# Fitting a nanobody around a phenylalanine

Look first at a single phenylalanine, standing on a helix with methionines, a valine and an isoleucine nearby. It belongs to our target, a cyanobacterial homolog of the complementary adaptation response regulator, possibly just one domain of that protein.

Here is the target: MEKQSCNPADLMDQATETRQPNACGHETRPRTILIIDDEEAIQMVIRFGLQMTASWTVLTADSGLTGVQIAQAEQPDAILLDYMMPKMDGMATLKALQSCSETNRIPVIFLTAKVQSLEEQLQTLGISGVITKPFNALDLSKQIAKILEWIE

And here is our starting nanobody: EVQLVESGGGLVQPGGSLRLSCAASGRTMSDYAGGWYRQAPGKGRELVAGITSSGSLTGYADSVKGRFTISRDNAKNTLYLQMNSLRPEDTAVYYCAFHDADVNFGSSGDLAYWGQGTLVTVSS

The two are predicted to dock like this:
């Protein structure tokens, strides 16, 4: 289950609020996406694509451990998680995110070349979706929004 | 061998203008998206402006909207950044990049080509 919070308190923040001015289902607030991928070149291309097409804020982590720490601290709206990282694989990272009450509600989308087995296991794994490599970074914001049912 | 050479940086007074150019050689970049990035001392590298390969879509950091204009000339294999109404906070090393937006596992590792950077200093 994925959802963006549409809390009236978030909408009605009366101070000159720079966060959560956000109407339910309205675009007006920027999204924050955490990318957990150990390849800097992929991180930079994803950042370029998401910022270019959607003006989303992108956080990056080069390991599962760092990714969990950033997810806890920054509370991103979604996590793109590389399935195959050398030191801590995506499954271990997913389980760490799911075991923590601060991060277990953040939707996770896997990035992977291995499309068939993961798409068949979405419900069992508790992930929101899979984005396959290769992908076009300029289409990525639309793919994420579609998977997460964001109105953009 | 791909080379990107930035030019047009320098010292300018607040309110002034500069035009940065990025000439690419060794590969035709018409299928690549273009980007200008900057890095101020002690800061991370940030995307300032981006442009699609065709030039049909541009995007800007909020801090530069209305002041900076990205453009490209694919026949000259060149990316431009027109910077107007410059402010001291625009002081940074500016880098051009061309991005292969197709992320491809196991193929070429060349997802981006980067220039060496050109310094822009805005100071009285």

We number each chain sequentially, without an antibody scheme. Every structure you meet is a computed model, and every verdict on binding is a prediction drawn from it.

That phenylalanine is the target's F48, and the binder starts with A33, L47 and H99 against it. Further along CDR3, binder A101 and V103 make backbone hydrogen bonds with target A137 and F135. At each step, a script makes one or more swaps in the incumbent, our best design so far.

## 1. A33V and A101Q

Predicted affinity for A33V with A101Q is severely compromised, so the starting design stays. In CDR1, A33 rests on the target's F48; in CDR3, A101 lies against the target's L138. The variant has no reliable pose. Crowding, or a polar amide among greasy neighbors, could be responsible, but we cannot separate the swaps.

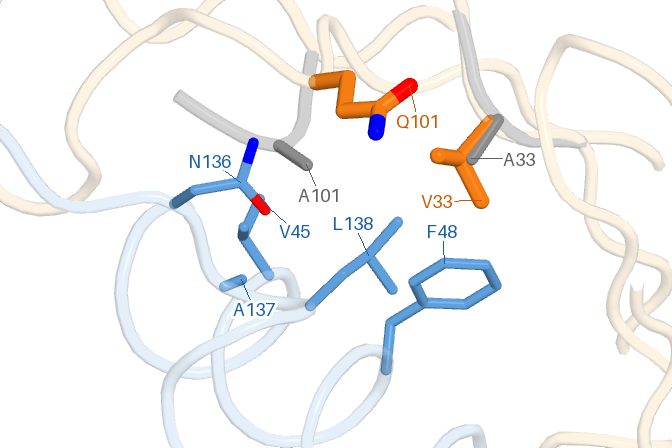
A101Q and A33V, laid onto the earlier pose, with old side chains gray, new ones orange, and target V45, F48, N136, A137 and L138 blue. These views use one predicted model apiece and draw its polar contacts as dashes; some don't hold up in repeat predictions, and the text doesn't count them.

## 2. L111P

We swap L111P, and the predicted hold becomes far looser. This CDR3 leucine covers the target's A41, I42 and V45, and with proline the model cannot settle on a pose. Proline has less reach and constrains the backbone, so it plausibly costs both the hydrophobic cover and the loop's shape.

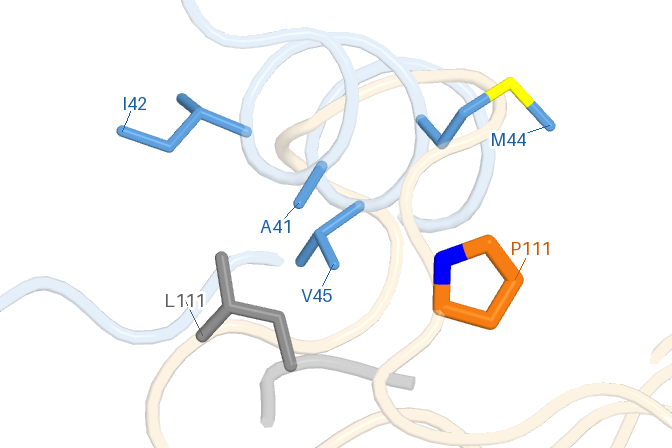
L111P, laid onto the earlier pose, beside target A41, I42, M44 and V45.

## 3. G34Y and V103T

With G34Y and V103T, modelled engagement wanes sharply. G34, in CDR1, only grazes the target's F48, whereas V103 nestles against its I42 and F135. Again we get no trustworthy pose. Threonine brings a hydroxyl to a nonpolar spot and tyrosine adds considerable bulk; either might be the trouble.

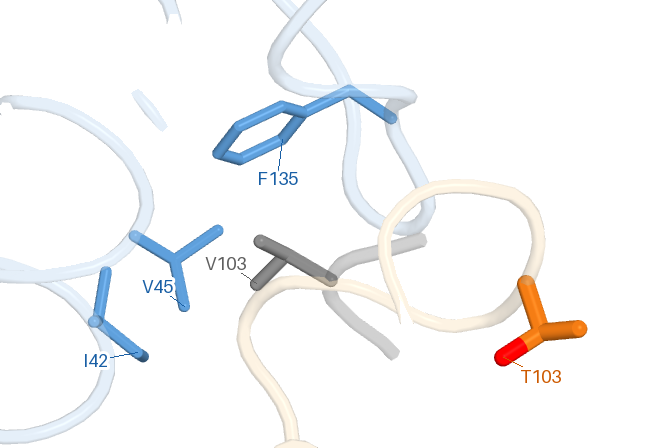
V103T, laid onto the earlier pose, near target I42, V45 and F135.

## 4. H99L

The H99L mutant should bind far more avidly, and it becomes the incumbent. Where this CDR3 histidine leans on the target's F48, leucine reaches both F48 and V45. We can infer that a nonpolar side chain suits this greasy helix face better than a polar ring.

The neighbors adjust too. Binder Y37 gains a hydrogen bond to the target's M44 backbone, binder L57 meets target M52, and binder A101 trades target L138 for F48. Hydrogen bonds from binder D102 to target N136 and binder V103 to target F135 disappear.

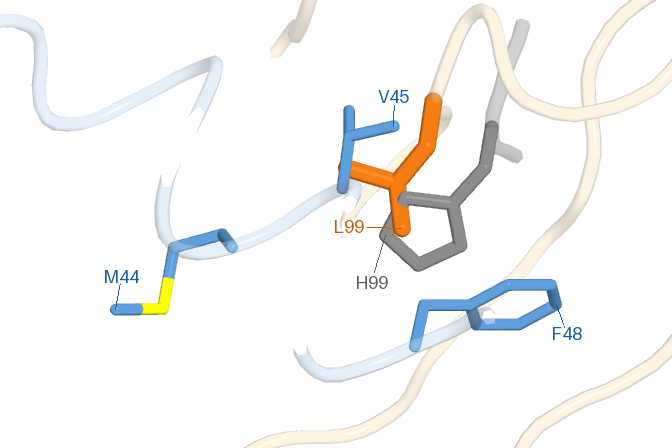
H99L alongside target M44, V45 and F48.

## 5. G59L, L99Y and A112L

Our note on G59L, L99Y and A112L reads: probably a much worse binder. L99 has been covering the target's V45 and F48, while G59 in CDR2 and A112 in CDR3 just brush its M52 and A41, respectively. All three grow, and no dependable pose emerges. Crowding is plausible, though we cannot say where.

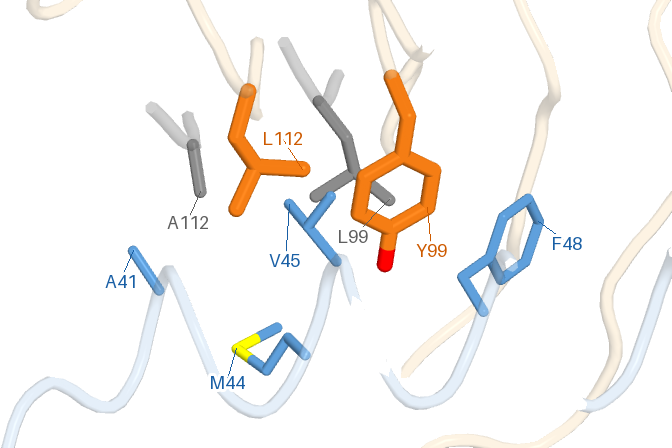
L99Y and A112L near target A41, M44, V45 and F48.

## 6. D100N

The D100N variant brings no predicted gain and no loss, so we keep the incumbent. Aspartate and asparagine alike hardly reach the target's V45, which suggests this CDR3 charge matters little. Nearby contacts reshuffle, and binder D102 recovers its hydrogen bond to target N136 without evident benefit.

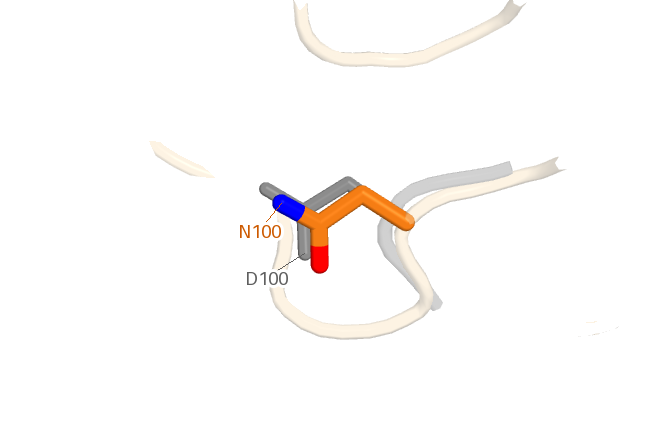
D100N, with no target residue close enough to draw.

## 7. G50W

For G50W, predicted affinity is badly compromised. This CDR2 glycine skims the target's F48 and M52, and the tryptophan variant cannot be placed with confidence. The gap may look inviting, but such a large ring probably requires its surroundings to move.

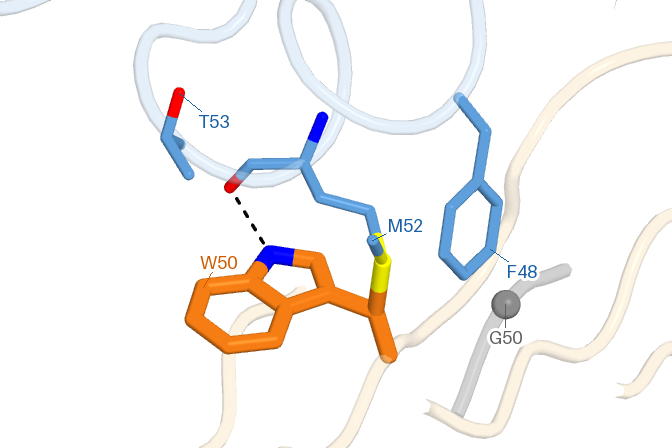
G50W beside target F48, M52 and T53.

## 8. T52Y and A101F

The change is T52Y with A101F, and the predicted hold is looser. In CDR2, tyrosine presses on the target's M52 and L138, which threonine only brushes. F101 keeps alanine's contact with target F48 and backbone bond to A137, and also spreads over V45, A137 and L138.

Meanwhile, binder L57 loses target M52, and binder F105 loses target F135. Perhaps the rings displace their neighbors, but the contacts alone do not explain the decline.

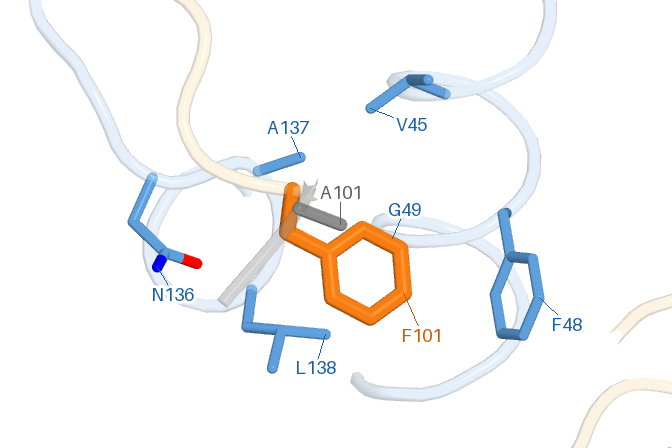
A101F among target V45, F48, G49, N136, A137 and L138.

## 9. A101V and F105E

With A101V and F105E, predicted engagement intensifies, and we have a new incumbent. Valine bridges the target's F48 and L138 while keeping the backbone bond to A137. Glutamate, further along CDR3, gives up phenylalanine's contacts with target P134, F135 and N136 and lies against target A113.

Hydrogen bonds return from binder D102 to target N136 and between the backbones of binder V103 and target F135. The loop seems better seated, though neither swap can claim that alone.

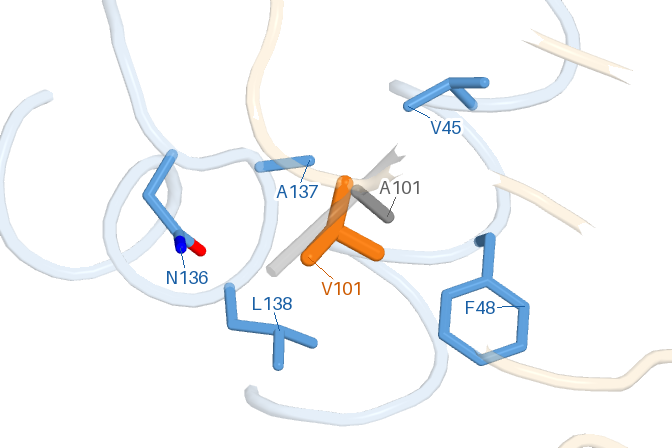
A101V with target V45, F48, N136, A137 and L138.

## 10. G50W and I51M

The G50W and I51M mutant should bind less avidly than the incumbent. This time the tryptophan has a pose, lying on the target's F48, Q51 and M52. Its CDR2 neighbor stays marginal: isoleucine grazes target F48 and M52, methionine only F48. The added contacts do not explain the loss, but both designs carrying W50 fare worse, hinting that it is awkward to accommodate.

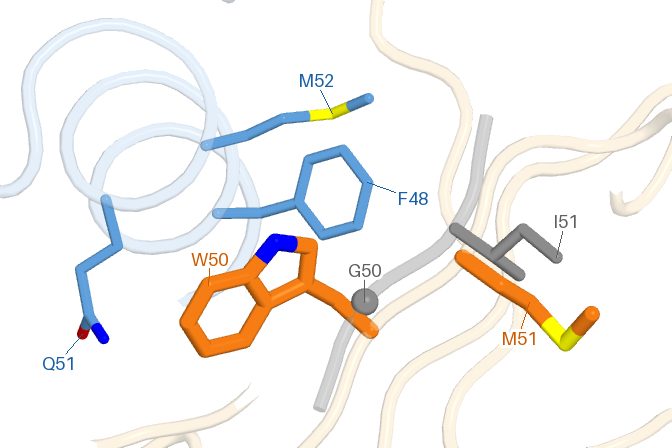
G50W and I51M facing target F48, Q51 and M52.

## 11. T52W, D100F and L111R

We mark T52W, D100F and L111R as probably a much worse binder. W52 now rests on the target's L138, and F100, like aspartate, scarcely reaches its V45. R111 keeps leucine's contact with target I42 and adds V45, but brings a charge to a hydrophobic patch. That is a reasonable suspect, although the two new rings may share the blame.

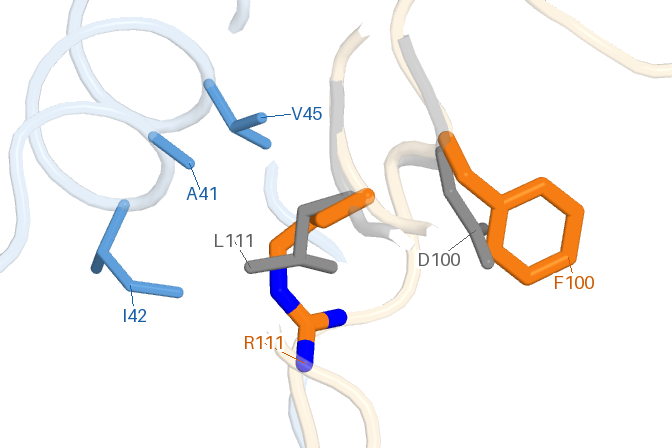
L111R and D100F near target A41, I42 and V45.

## 12. G35W, V101L and V103L

The G35W, V101L and V103L variant is one to drop, with far weaker predicted binding. In CDR1, tryptophan turns a glancing contact with the target's F48 into packing across M44, R47 and F48. L101 retains valine's contacts, but L103, though still against target V45 and F135, loses the backbone bond to F135.

Binder Y37 also loses its bond to target M44, binder L47 leaves target F48, and binder E105 leaves target A113. Together, the larger side chains seem to pry established contacts apart.

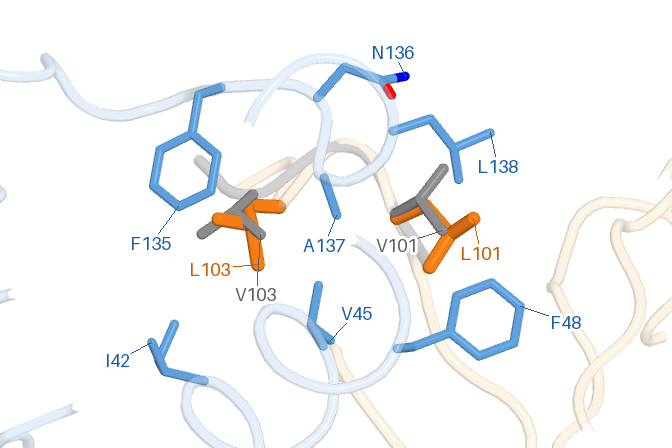
V101L and V103L amid target I42, V45, F48, F135, N136, A137 and L138.

## 13. L57F and L99F

Predicted affinity for L57F with L99F is essentially unaltered, and the incumbent stays. In CDR2, F57 extends leucine's contact with the target's M52 to T53. F99 covers target V45 and F48 just as leucine does, so a nonpolar ring apparently fits there. Binder Y37 loses its hold on target M44, perhaps offsetting the gains.

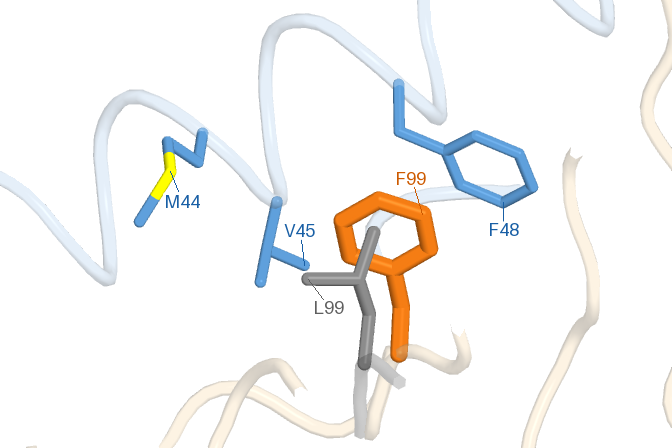
L99F next to target M44, V45 and F48.

## 14. G34R, D102N and A112V

Now we swap G34R, D102N and A112V. The predicted hold is tighter, and all three carry forward. Arginine, like glycine, only skirts the target's F48. N102 preserves aspartate's hydrogen bond to target N136, so that bond needs no charge. V112 settles onto target A41, which alanine merely brushes, and binder T52 now packs against target L138. The closer nonpolar fit may explain the gain, but no swap is tested alone.

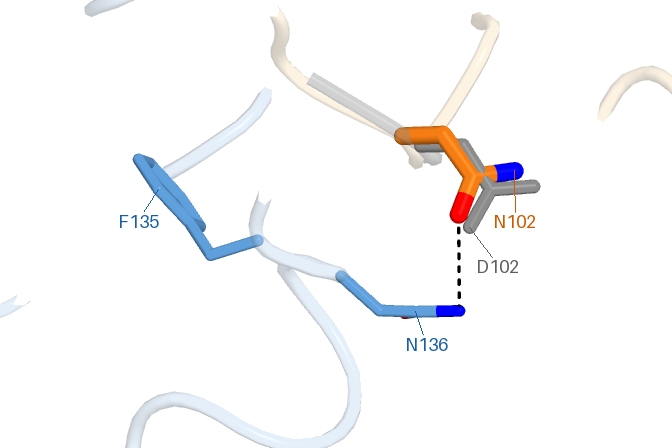
D102N beside target F135 and N136.

## 15. N104S

With N104S, predicted engagement persists about unchanged, and we leave the swap behind. This CDR3 asparagine grazes the target's K133 and P134, and serine grazes only P134. Trading small polar groups at the rim seems to matter little.

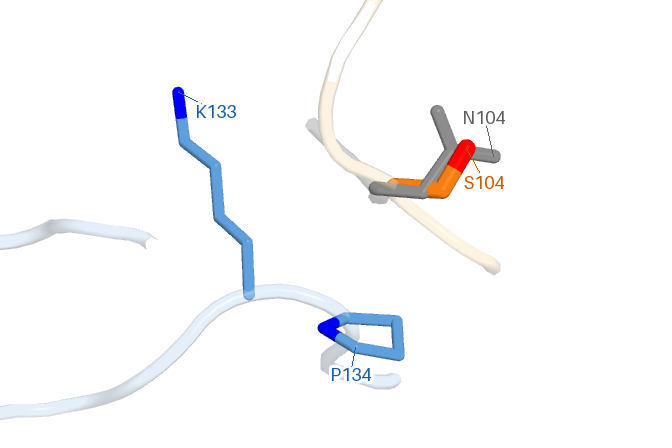
N104S near target K133 and P134.

## What this target wants

Our best design comes from step 14 and carries G34R, H99L, A101V, D102N, F105E and A112V. Its modelled interface is confident, and it is predicted to bind far better than the start.

Here is its sequence: EVQLVESGGGLVQPGGSLRLSCAASGRTMSDYARGWYRQAPGKGRELVAGITSSGSLTGYADSVKGRFTISRDNAKNTLYLQMNSLRPEDTAVYYCAFLDVNVNEGSSGDLVYWGQGTLVTVSS

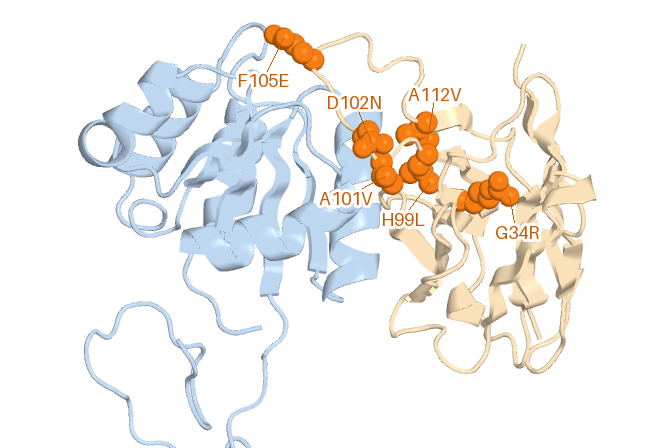
The final complex, with the target pale blue, the binder pale orange, and side chains that differ from the start as orange spheres.

The predictions favor a snug hydrophobic collar around the target's F48, formed by binder A33, L47, L99 and V101. Leucine at 99 is our clearest lesson, since that swap is tested alone. Binder L111 and V112 continue the nonpolar cover over target A41 and I42, framework Y37 and W114 flank target M44, and binder L57 meets target M52.

Along the target's F135 to A137, they favor compact valines at binder 101 and 103, both making backbone hydrogen bonds, with a polar partner for target N136 at binder 102. Binder positions 100 and 104 look tolerant of small polar changes.

The models discourage proline at binder 111 and tryptophan at binder 50. Less certainly, because the swaps come in groups, they argue against charge at 111 and large rings at 35 and 52. On this target, modest side chains that fit tend to do better in prediction than big ones that simply touch more.